# Shaping a nanobody against shikimate kinase

The starting design is a 124-residue nanobody set against shikimate kinase from Spirochaetota, an enzyme of the pathway that leads to aromatic amino acids.

Target sequence: MDILFLTGIKHSGKSNVGRSAVELLKGTHEIDFIDSDDLVQMLLPSSIGTLREFYTLFGKAAFMDLEFQAIEKFTRNCSDRLHVLATGGGVCDNGPVVELMKSTGKIIYLAVDETVLFHRIMRGGLPPFLSAENPELSFHTLFVERNARYRQVADFMVSLSDCRSIQENAEILAKTLAELIGSEEQCREIRSEQH

Starting nanobody: QVQLQQSGGGLVQAGGSLRLSCAASGRTSSISGMGWFRQAPGKEREFVGGIRLISGRTTYADSVRGRFTISRDDAKATVYLQMNSLKPEDTAVYYCATVVRRGGSGASGIDLIWGQGTQVTVSS

This is the structural model for those sequences.
């Protein structure tokens, strides 16, 4: 029971490109797209409010523990259908979730150029996680650290480009996912025949 | 092991004030924040406001901003909700809540801990 985990820095296209890629694959595969933030939100009573409010009130460490709880519950209870799960932008910092992803599926890093990501992040104004004095240097530090961590933990990497439409990037991702699914099925058939 | 004991509340006329208390006991070093919530009859429980215990930063729902104030007494491990300019629509059962991280097991997880609830009734 393998899950395909989409990872990457915030604004890399995990949700929009990932969801579109899964829609392309539904013609030939029984496949679902899931966002881990939805799984995490489902563990909270509606009275607690949003994940952003939870993070603000209780902090990163409590959020990472909740994130593990939500994903672990999903991996234990998910159907035999193929699942593509988009993860949070900071999931590489969550050691227990990284180990869970390695043991239950394959990790795919959606790589996007640093300058493209910086532009996307700054469209809404200066975010609170960047320094106001030098936001480009602040983001460069974050990008270098996160890119190195994602390359270290990922099984596969897919480069996405701002020169392509969302649909064109989704076609590239869907092709990579389909090849990965086919390779997994071929390996299982070989092992099954050896018994 | 964290328990929350609430106190305060009662009946007050519109425009009046009340102060609610939420005292934590047990392993209080494991809590990082405290939230206040309320549930009116026939409605879902809703967020009122909260405090980060390390920084002291507070946040409030729009419906209570400027009327309610959250403070703390670290020596007593107690968080307060000061409610001023009360309106009949503030009538509800008020709850405090915190999150406790599961520690020492190697498995991550959280437990959500609630106080017992305190009735606040604002007469018109």
């Amino acid at each position: 029971m393998d899950i395909l985990f989409l990872t990457g820095i915030k604004h890399s296209g995990k949700s929009n490109v990932g969801r579109s890629a899964v829609e392309l694959l539904k013609g030939t595969h029984e496949i679902d797209f899931i966002d881990s933030d939805d799984l995490v939100q489902m563990l909270l009573p509606s009275s607690i409010g949003t994940l952003r409010e939870f993070y603000t009130l209780f902090g990163k460490a409590a959020f990472m523990d909740l994130e593990f709880q939500a994903i672990e519950k999903f991996t234990r209870n998910c159907s035999d259908r193929l699942h593509v799960l988009a993860t949070g932008g900071g999931v590489c910092d969550n050691g227990p979730v990284v180990e869970l992803m390695k043991s239950t599926g394959k990790i795919i890093y959606l790589a996007v150029d640093e300058t493209v990501l910086f532009h996307r992040i700054m469209r809404g104004g200066l975010p609170p996680f960047l320094s106001a004095e030098n936001p480009e240097l602040s983001f460069h530090t974050l990008f270098v650290e996160r890119n190195a961590r994602y390359r270290q933990v990922a099984d596969f990497m897919v480069s996405l480009s701002d020169c392509r439409s969302i649909q064109e990037n989704a076609e590239i991702l869907a092709k990579t996912l389909a090849e990965l699914i086919g390779s997994e099925e071929q390996c299982r058939e070989i092992r099954s025949e050896q018994h | 092991q964290v328990q929350l004991q609430q106190s305060g509340g009662g009946l007050v006329q519109a425009g009046g004030s009340l102060r609610l208390s939420c005292a934590a006991s047990g392993r209080t070093s494991s809590i990082s924040g405290m939230g206040w919530f309320r549930q009116a009859p026939g409605k879902e429980r809703e967020f009122v406001g909260g405090i980060r215990l390390i920084s002291g930063r507070t946040t409030y729902a729009d419906s209570v901003r400027g009327r309610f104030t959250i403070s703390r007494d670290d020596a007593k491990a107690t968080v307060y909700l000061q409610m001023n300019s009360l309106k009949p629509e503030d009538t509800a059962v008020y709850y405090c809540a915190t999150v406790v991280r599961r520690g020492g097991s190697g498995a991550s997880g959280i437990d959500l801990i609630w106080g017992q609830g305190t009735q606040v009734t604002v007469s018109s």

Residues are numbered sequentially along each chain, without an antibody numbering scheme. All structures and effects described here are computed, and real binding may differ.

The nanobody sits across a target loop and the helices that follow it. Its framework residues Phe37 and Arg45 meet the loop at Ser47, while its Phe47 rests on the target's Leu57. From CDR1, Ser32 hydrogen-bonds to the backbone of the target's Phe58, and from CDR2, Arg52 touches the target's Thr56. CDR3 contributes Val99, Arg101, Ile110 and Leu112, which spread from Pro45 to Gln69 on the target.

Each mutant is made from the template, meaning the best design so far, and compared with it.

## The CDR3 and CDR2 contacts

Following Leu112→Val, the nanobody is predicted to bind much more weakly. The template's Leu112 lies against Pro45 and Ile48 in the target loop, whereas the mutant has no reliable placement. Valine is also hydrophobic, but it is shorter and branches near the backbone, so it may fall short of that surface. Leucine stays.

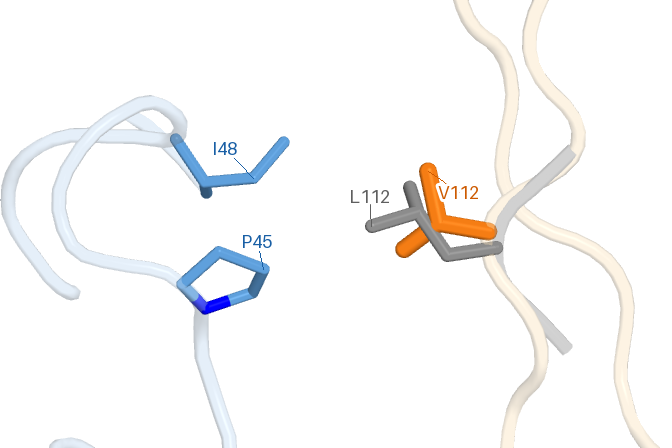
Leu112→Val overlaid on the template's pose near target Pro45 and Ile48, with the old side chain gray, the new one orange and target residues blue. In every panel, a dashed line is a polar contact in that particular model; the discussion ignores those that don't recur across predictions.

With Ile51→Pro/Arg52→Lys, binding is expected to fall far below the template's. In the original CDR2, Ile51 grazes the target's Leu57 and Arg52 leans on its Thr56. The mutant cannot be positioned with confidence. Proline could distort the strand leading into CDR2, and lysine keeps arginine's charge without its flat guanidinium group. Their effects cannot be separated, and both are dropped.

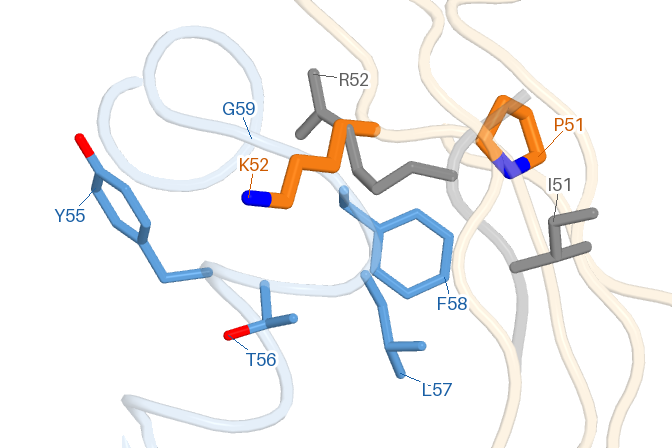
Ile51→Pro/Arg52→Lys beside the target stretch from Tyr55 to Gly59.

If the nanobody carries Ser108→Gly/Ile110→Tyr, it is predicted to bind less strongly. Ser108 only skims the target's Asp65 and Phe68, but Ile110 nestles against its Phe54 and Leu66 and makes a backbone hydrogen bond to its Gln69. The mutant's placement is uncertain. Tyrosine may be too bulky for the isoleucine's space, or glycine may loosen CDR3. The template is unchanged.

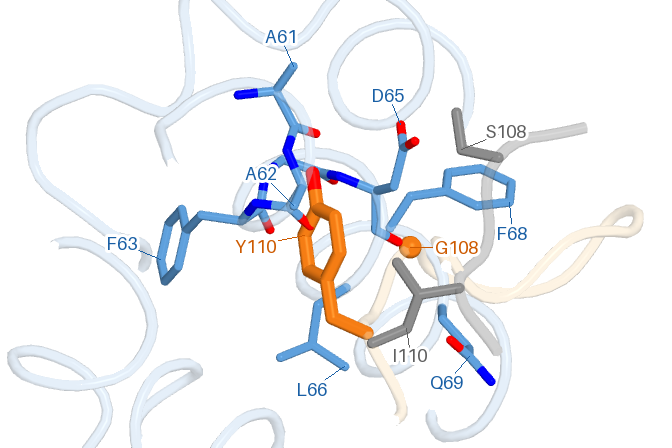
Ser108→Gly/Ile110→Tyr on the template's pose, with target residues including Asp65, Leu66, Phe68 and Gln69.

Once Leu112→Trp is introduced, the predicted interaction strengthens greatly. Tryptophan keeps leucine's contacts with the target's Pro45 and Ile48 and also reaches its Phe54 and Phe58. Elsewhere, the nanobody's Trp114 settles against Pro45, and its Phe47 forms a backbone-to-backbone hydrogen bond with the target's Ser47.

The broad indole ring appears to span the hydrophobic surface between loop and helix. Together with the valine result, this suggests that size matters at position 112. This mutant becomes the template.

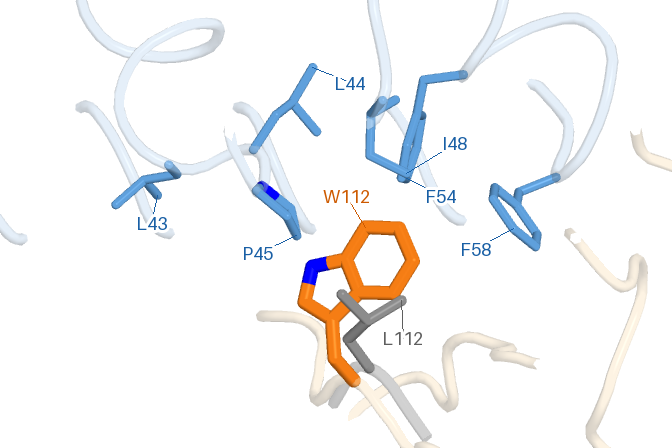
Leu112→Trp among target residues including Pro45, Ile48, Phe54 and Phe58.

## Along the target's helices

After Gly33→Arg/Ile51→Ser, predicted binding is far weaker. The nanobody's Gly33 brushes the target's Leu57 and Phe58, and its Ile51 brushes Leu57. No dependable pose emerges for the mutant. Arginine puts a long, charged chain beside hydrophobic residues, while serine may remove packing that supports CDR2. Either could be responsible, and neither is kept.

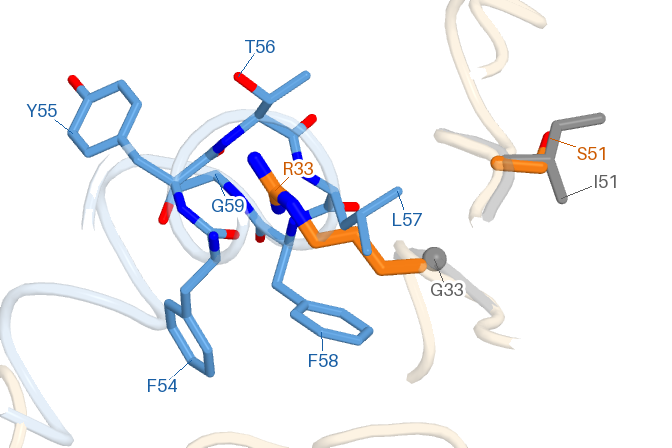
Gly33→Arg/Ile51→Ser overlaid on the template's pose beside target residues Phe54 to Gly59.

For Ser108→Tyr, binding is expected to rise above the template's. In the current template, serine sits against the target's Asp65 and Phe68. Tyrosine gives up Asp65, keeps Phe68 and extends to Pro96 on another helix. Aromatic rings pack well against both phenylalanine and proline, which plausibly explains the gain. Tyr108 joins Trp112 in the template.

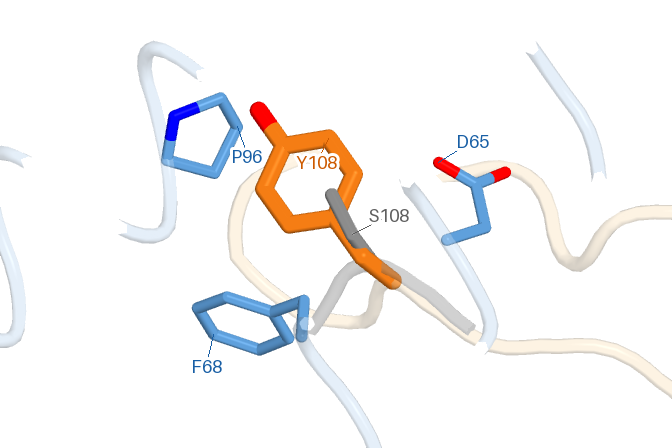
Ser108→Tyr with target Asp65, Phe68 and Pro96.

If Gly33→Trp/Gly50→Lys is made, the nanobody is predicted to bind much less strongly. Both glycines lightly touch the target's Leu57, with Gly33 also near its Phe58, and the mutant finds no convincing position. A glycine with little contact can look like an empty space to fill, but its lack of a side chain may be what lets two surfaces approach. Both glycines remain.

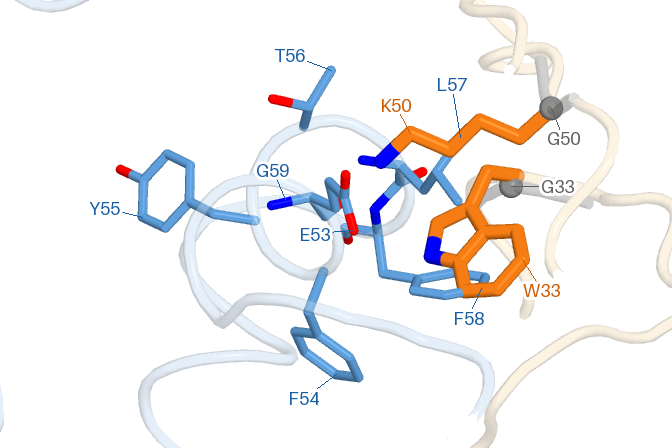
Gly33→Trp/Gly50→Lys on the template's pose, alongside target residues Glu53 to Gly59.

Once Gly50→Glu/Arg101→Lys is introduced, the modelled interaction weakens sharply. The template's Arg101 lies over the target's Ala61 and Ala62 and forms a salt bridge with its Asp65. Lysine could in principle keep that pairing, though with different geometry, while glutamate at position 50 brings bulk and charge near the target's Leu57. With no trustworthy pose, the cause stays open, and the pair is set aside.

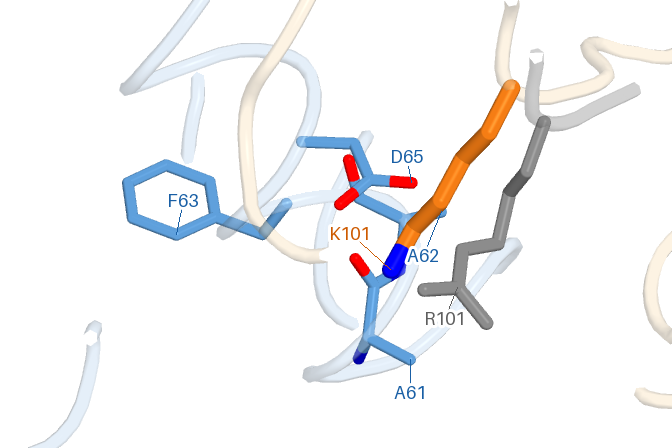
Arg101→Lys overlaid on the template's pose near target Ala61, Ala62 and Asp65.

Following Tyr108→Val/Ile110→Glu, the nanobody is expected to bind far more weakly, and its placement becomes unreliable. Valine removes the ring that reaches the target's Phe68 and Pro96. Glutamate replaces an isoleucine that now contacts the target's Phe54, Ala62 and Leu66, and burying a charge among such residues is usually costly. Both may contribute, so Tyr108 and Ile110 are retained.

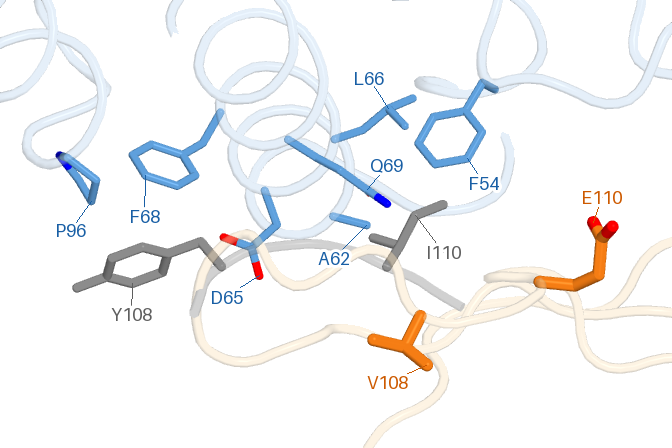
Tyr108→Val/Ile110→Glu on the template's pose, with target residues including Phe54, Leu66, Phe68 and Pro96.

## Around the target's Leu57 and Asp65

With Arg52→Val, predicted binding stays about level with the template's. By this stage, Arg52 hydrogen-bonds to the backbone of the target's Phe58. Valine instead lies against the target's Thr56 and Leu57, while the nanobody's Trp112 loses touch with the target's Ile48. The new packing may roughly offset the losses, and arginine does not seem essential here. With no clear gain, the template keeps it.

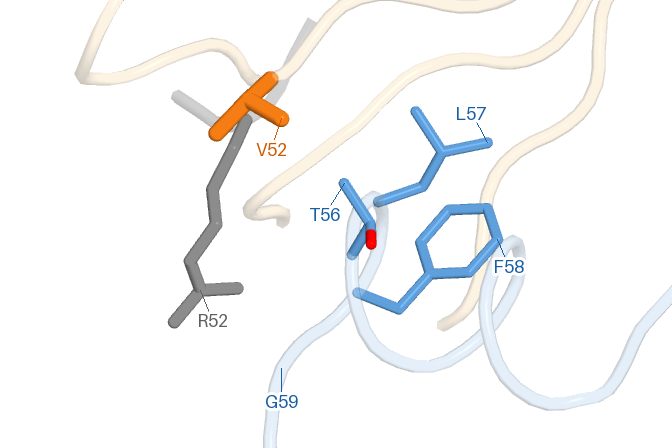
Arg52→Val beside target Thr56, Leu57, Phe58 and Gly59.

If Gly50→Lys is made alone, the nanobody is predicted to bind far less strongly. The glycine's light contact with the target's Leu57 gives way to a complex that cannot be modelled confidently. This substitution is therefore enough for a large loss without Trp33. Since the glutamate-containing mutant also fares badly, crowding or burial of a charge seems likelier than a dislike of positive charge in particular. Gly50 stays.

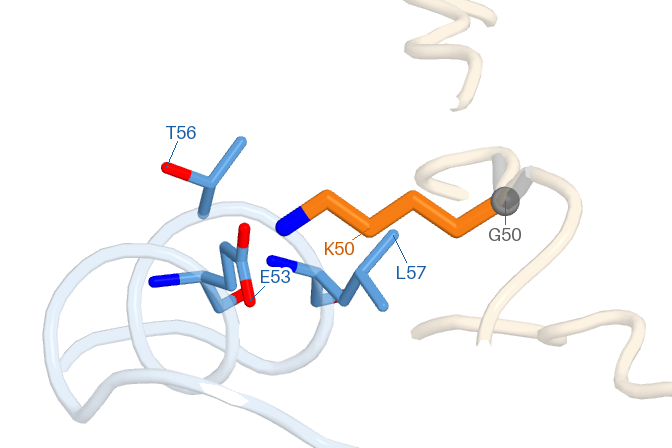
Gly50→Lys overlaid on the template's pose near target Glu53, Thr56 and Leu57.

Once Arg101→Asn is introduced, the predicted interaction weakens. Asparagine is short and neutral, and it only grazes the target's Asp65. The salt bridge disappears, along with packing on the target's Ala61 and Ala62, and the nanobody's Ile110 also loses Ala62. Arginine probably helps through both its charge and its reach along the helix, and it is kept.

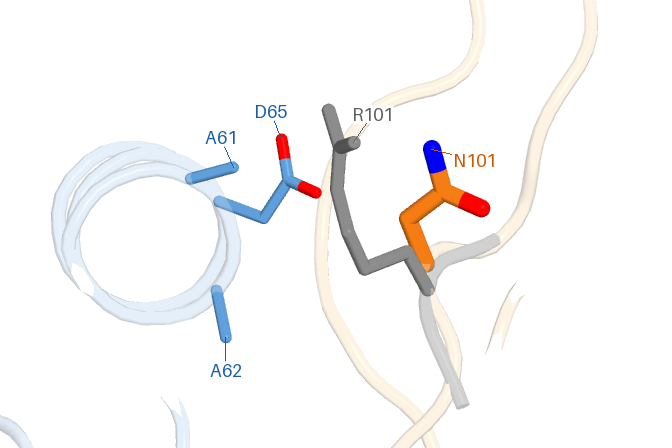
Arg101→Asn with target Ala61, Ala62 and Asp65.

Following Ser32→Asp/Thr59→Val, the nanobody is predicted to bind more strongly. Asp32 gives up serine's hydrogen bond to the backbone of the target's Phe58 and only skims that residue and Leu57. Val59 rests against the target's Leu57, which threonine scarcely reached. Replacing a hydroxyl with a methyl suits such a hydrophobic neighbor.

The framework contacts shift too. The nanobody's Phe37 moves from the target's Ser47 and Ile48 to its Pro45 and Ser46. The nanobody's Arg45 leaves Ser47, and its Phe47 gains the target's Glu53. Neither substitution is tested alone, so the gain belongs to the pair, and both enter the template.

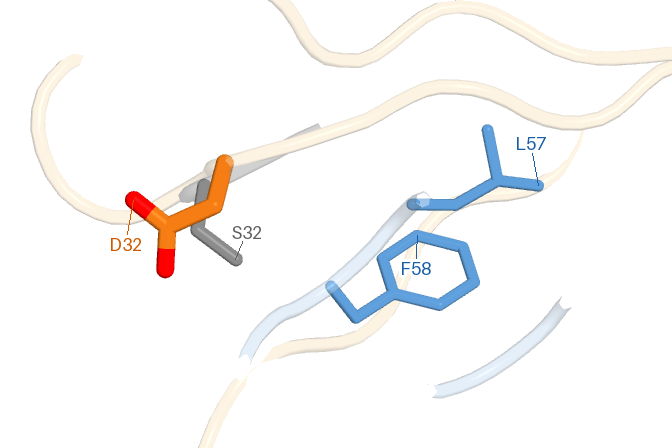
Ser32→Asp beside target Leu57 and Phe58.

With Gly33→Ile, binding is expected to drop far below the template's. Glycine sits lightly against the target's Leu57 and Phe58, while the mutant has no credible pose. Isoleucine should suit those neighbors chemically, so its size or its effect on the CDR1 backbone is the likelier problem. That also fits the earlier pairs containing arginine or tryptophan here. Gly33 is retained.

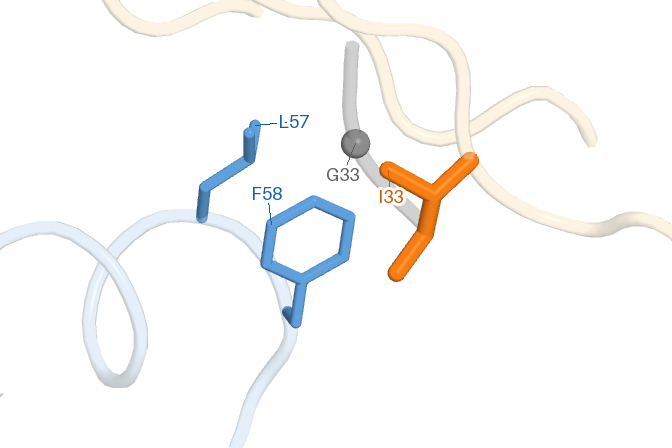
Gly33→Ile next to target Leu57 and Phe58.

If the nanobody carries Ile110→Lys, it is predicted to bind much less strongly. Isoleucine fits against the target's Phe54, Ala62 and Leu66, with its backbone bonded to Gln69, but the lysine mutant cannot be placed reliably. Although the target's Asp65 is nearby, the immediate surroundings appear to favor a compact nonpolar side chain, consistent with the tyrosine and glutamate mutants. Isoleucine stays.

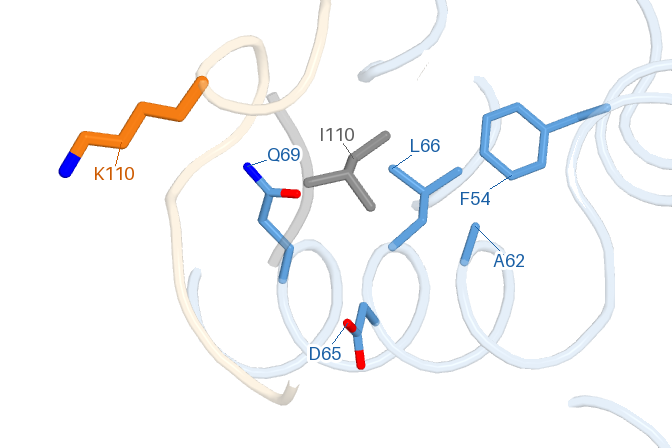
Ile110→Lys overlaid on the template's pose among target Phe54, Ala62, Asp65, Leu66 and Gln69.

## The whole interface

The best design carries Ser32→Asp/Thr59→Val/Ser108→Tyr/Leu112→Trp. It is predicted to bind far more strongly than the starting nanobody, and its interface is modelled with confidence.

Final nanobody: QVQLQQSGGGLVQAGGSLRLSCAASGRTSSIDGMGWFRQAPGKEREFVGGIRLISGRTVYADSVRGRFTISRDDAKATVYLQMNSLKPEDTAVYYCATVVRRGGSGAYGIDWIWGQGTQVTVSS

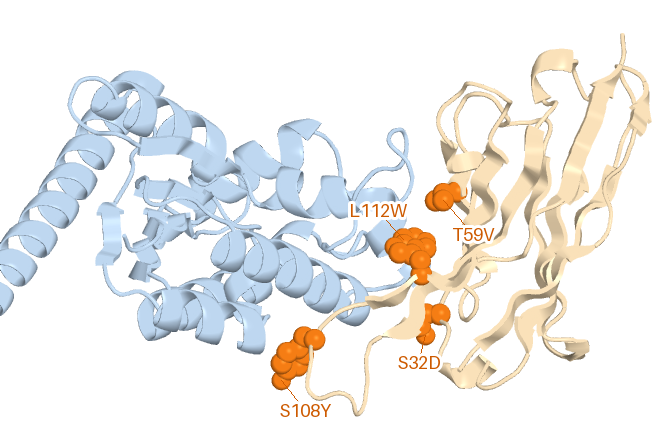
The final complex, with the target pale blue, the nanobody pale orange and the side chains that differ from the start as orange spheres.

The predictions favor a CDR3 that covers the target's hydrophobic surface. Nanobody position 112 prefers a large aromatic residue spanning the target's Pro45, Phe54 and Phe58, with Val99 packing on the same phenylalanines. Position 108 benefits from a ring that reaches the target's Phe68 and Pro96. Position 110 suits a compact hydrophobe against the target's Phe54, Ala62 and Leu66, and position 101 suits arginine paired with its Asp65.

Around the target's Leu57, the models favor nonpolar contact from the nanobody's Phe47 and Val59, the latter tested only alongside Asp32. Position 52 accepts either arginine or valine. Framework residues Phe37 and Trp114 complete the interface at the target's Pro45.

The predictions argue against shrinking position 112, putting a charge at 110, removing the salt bridge at 101, or replacing the glycines at 33 and 50 with bulky side chains.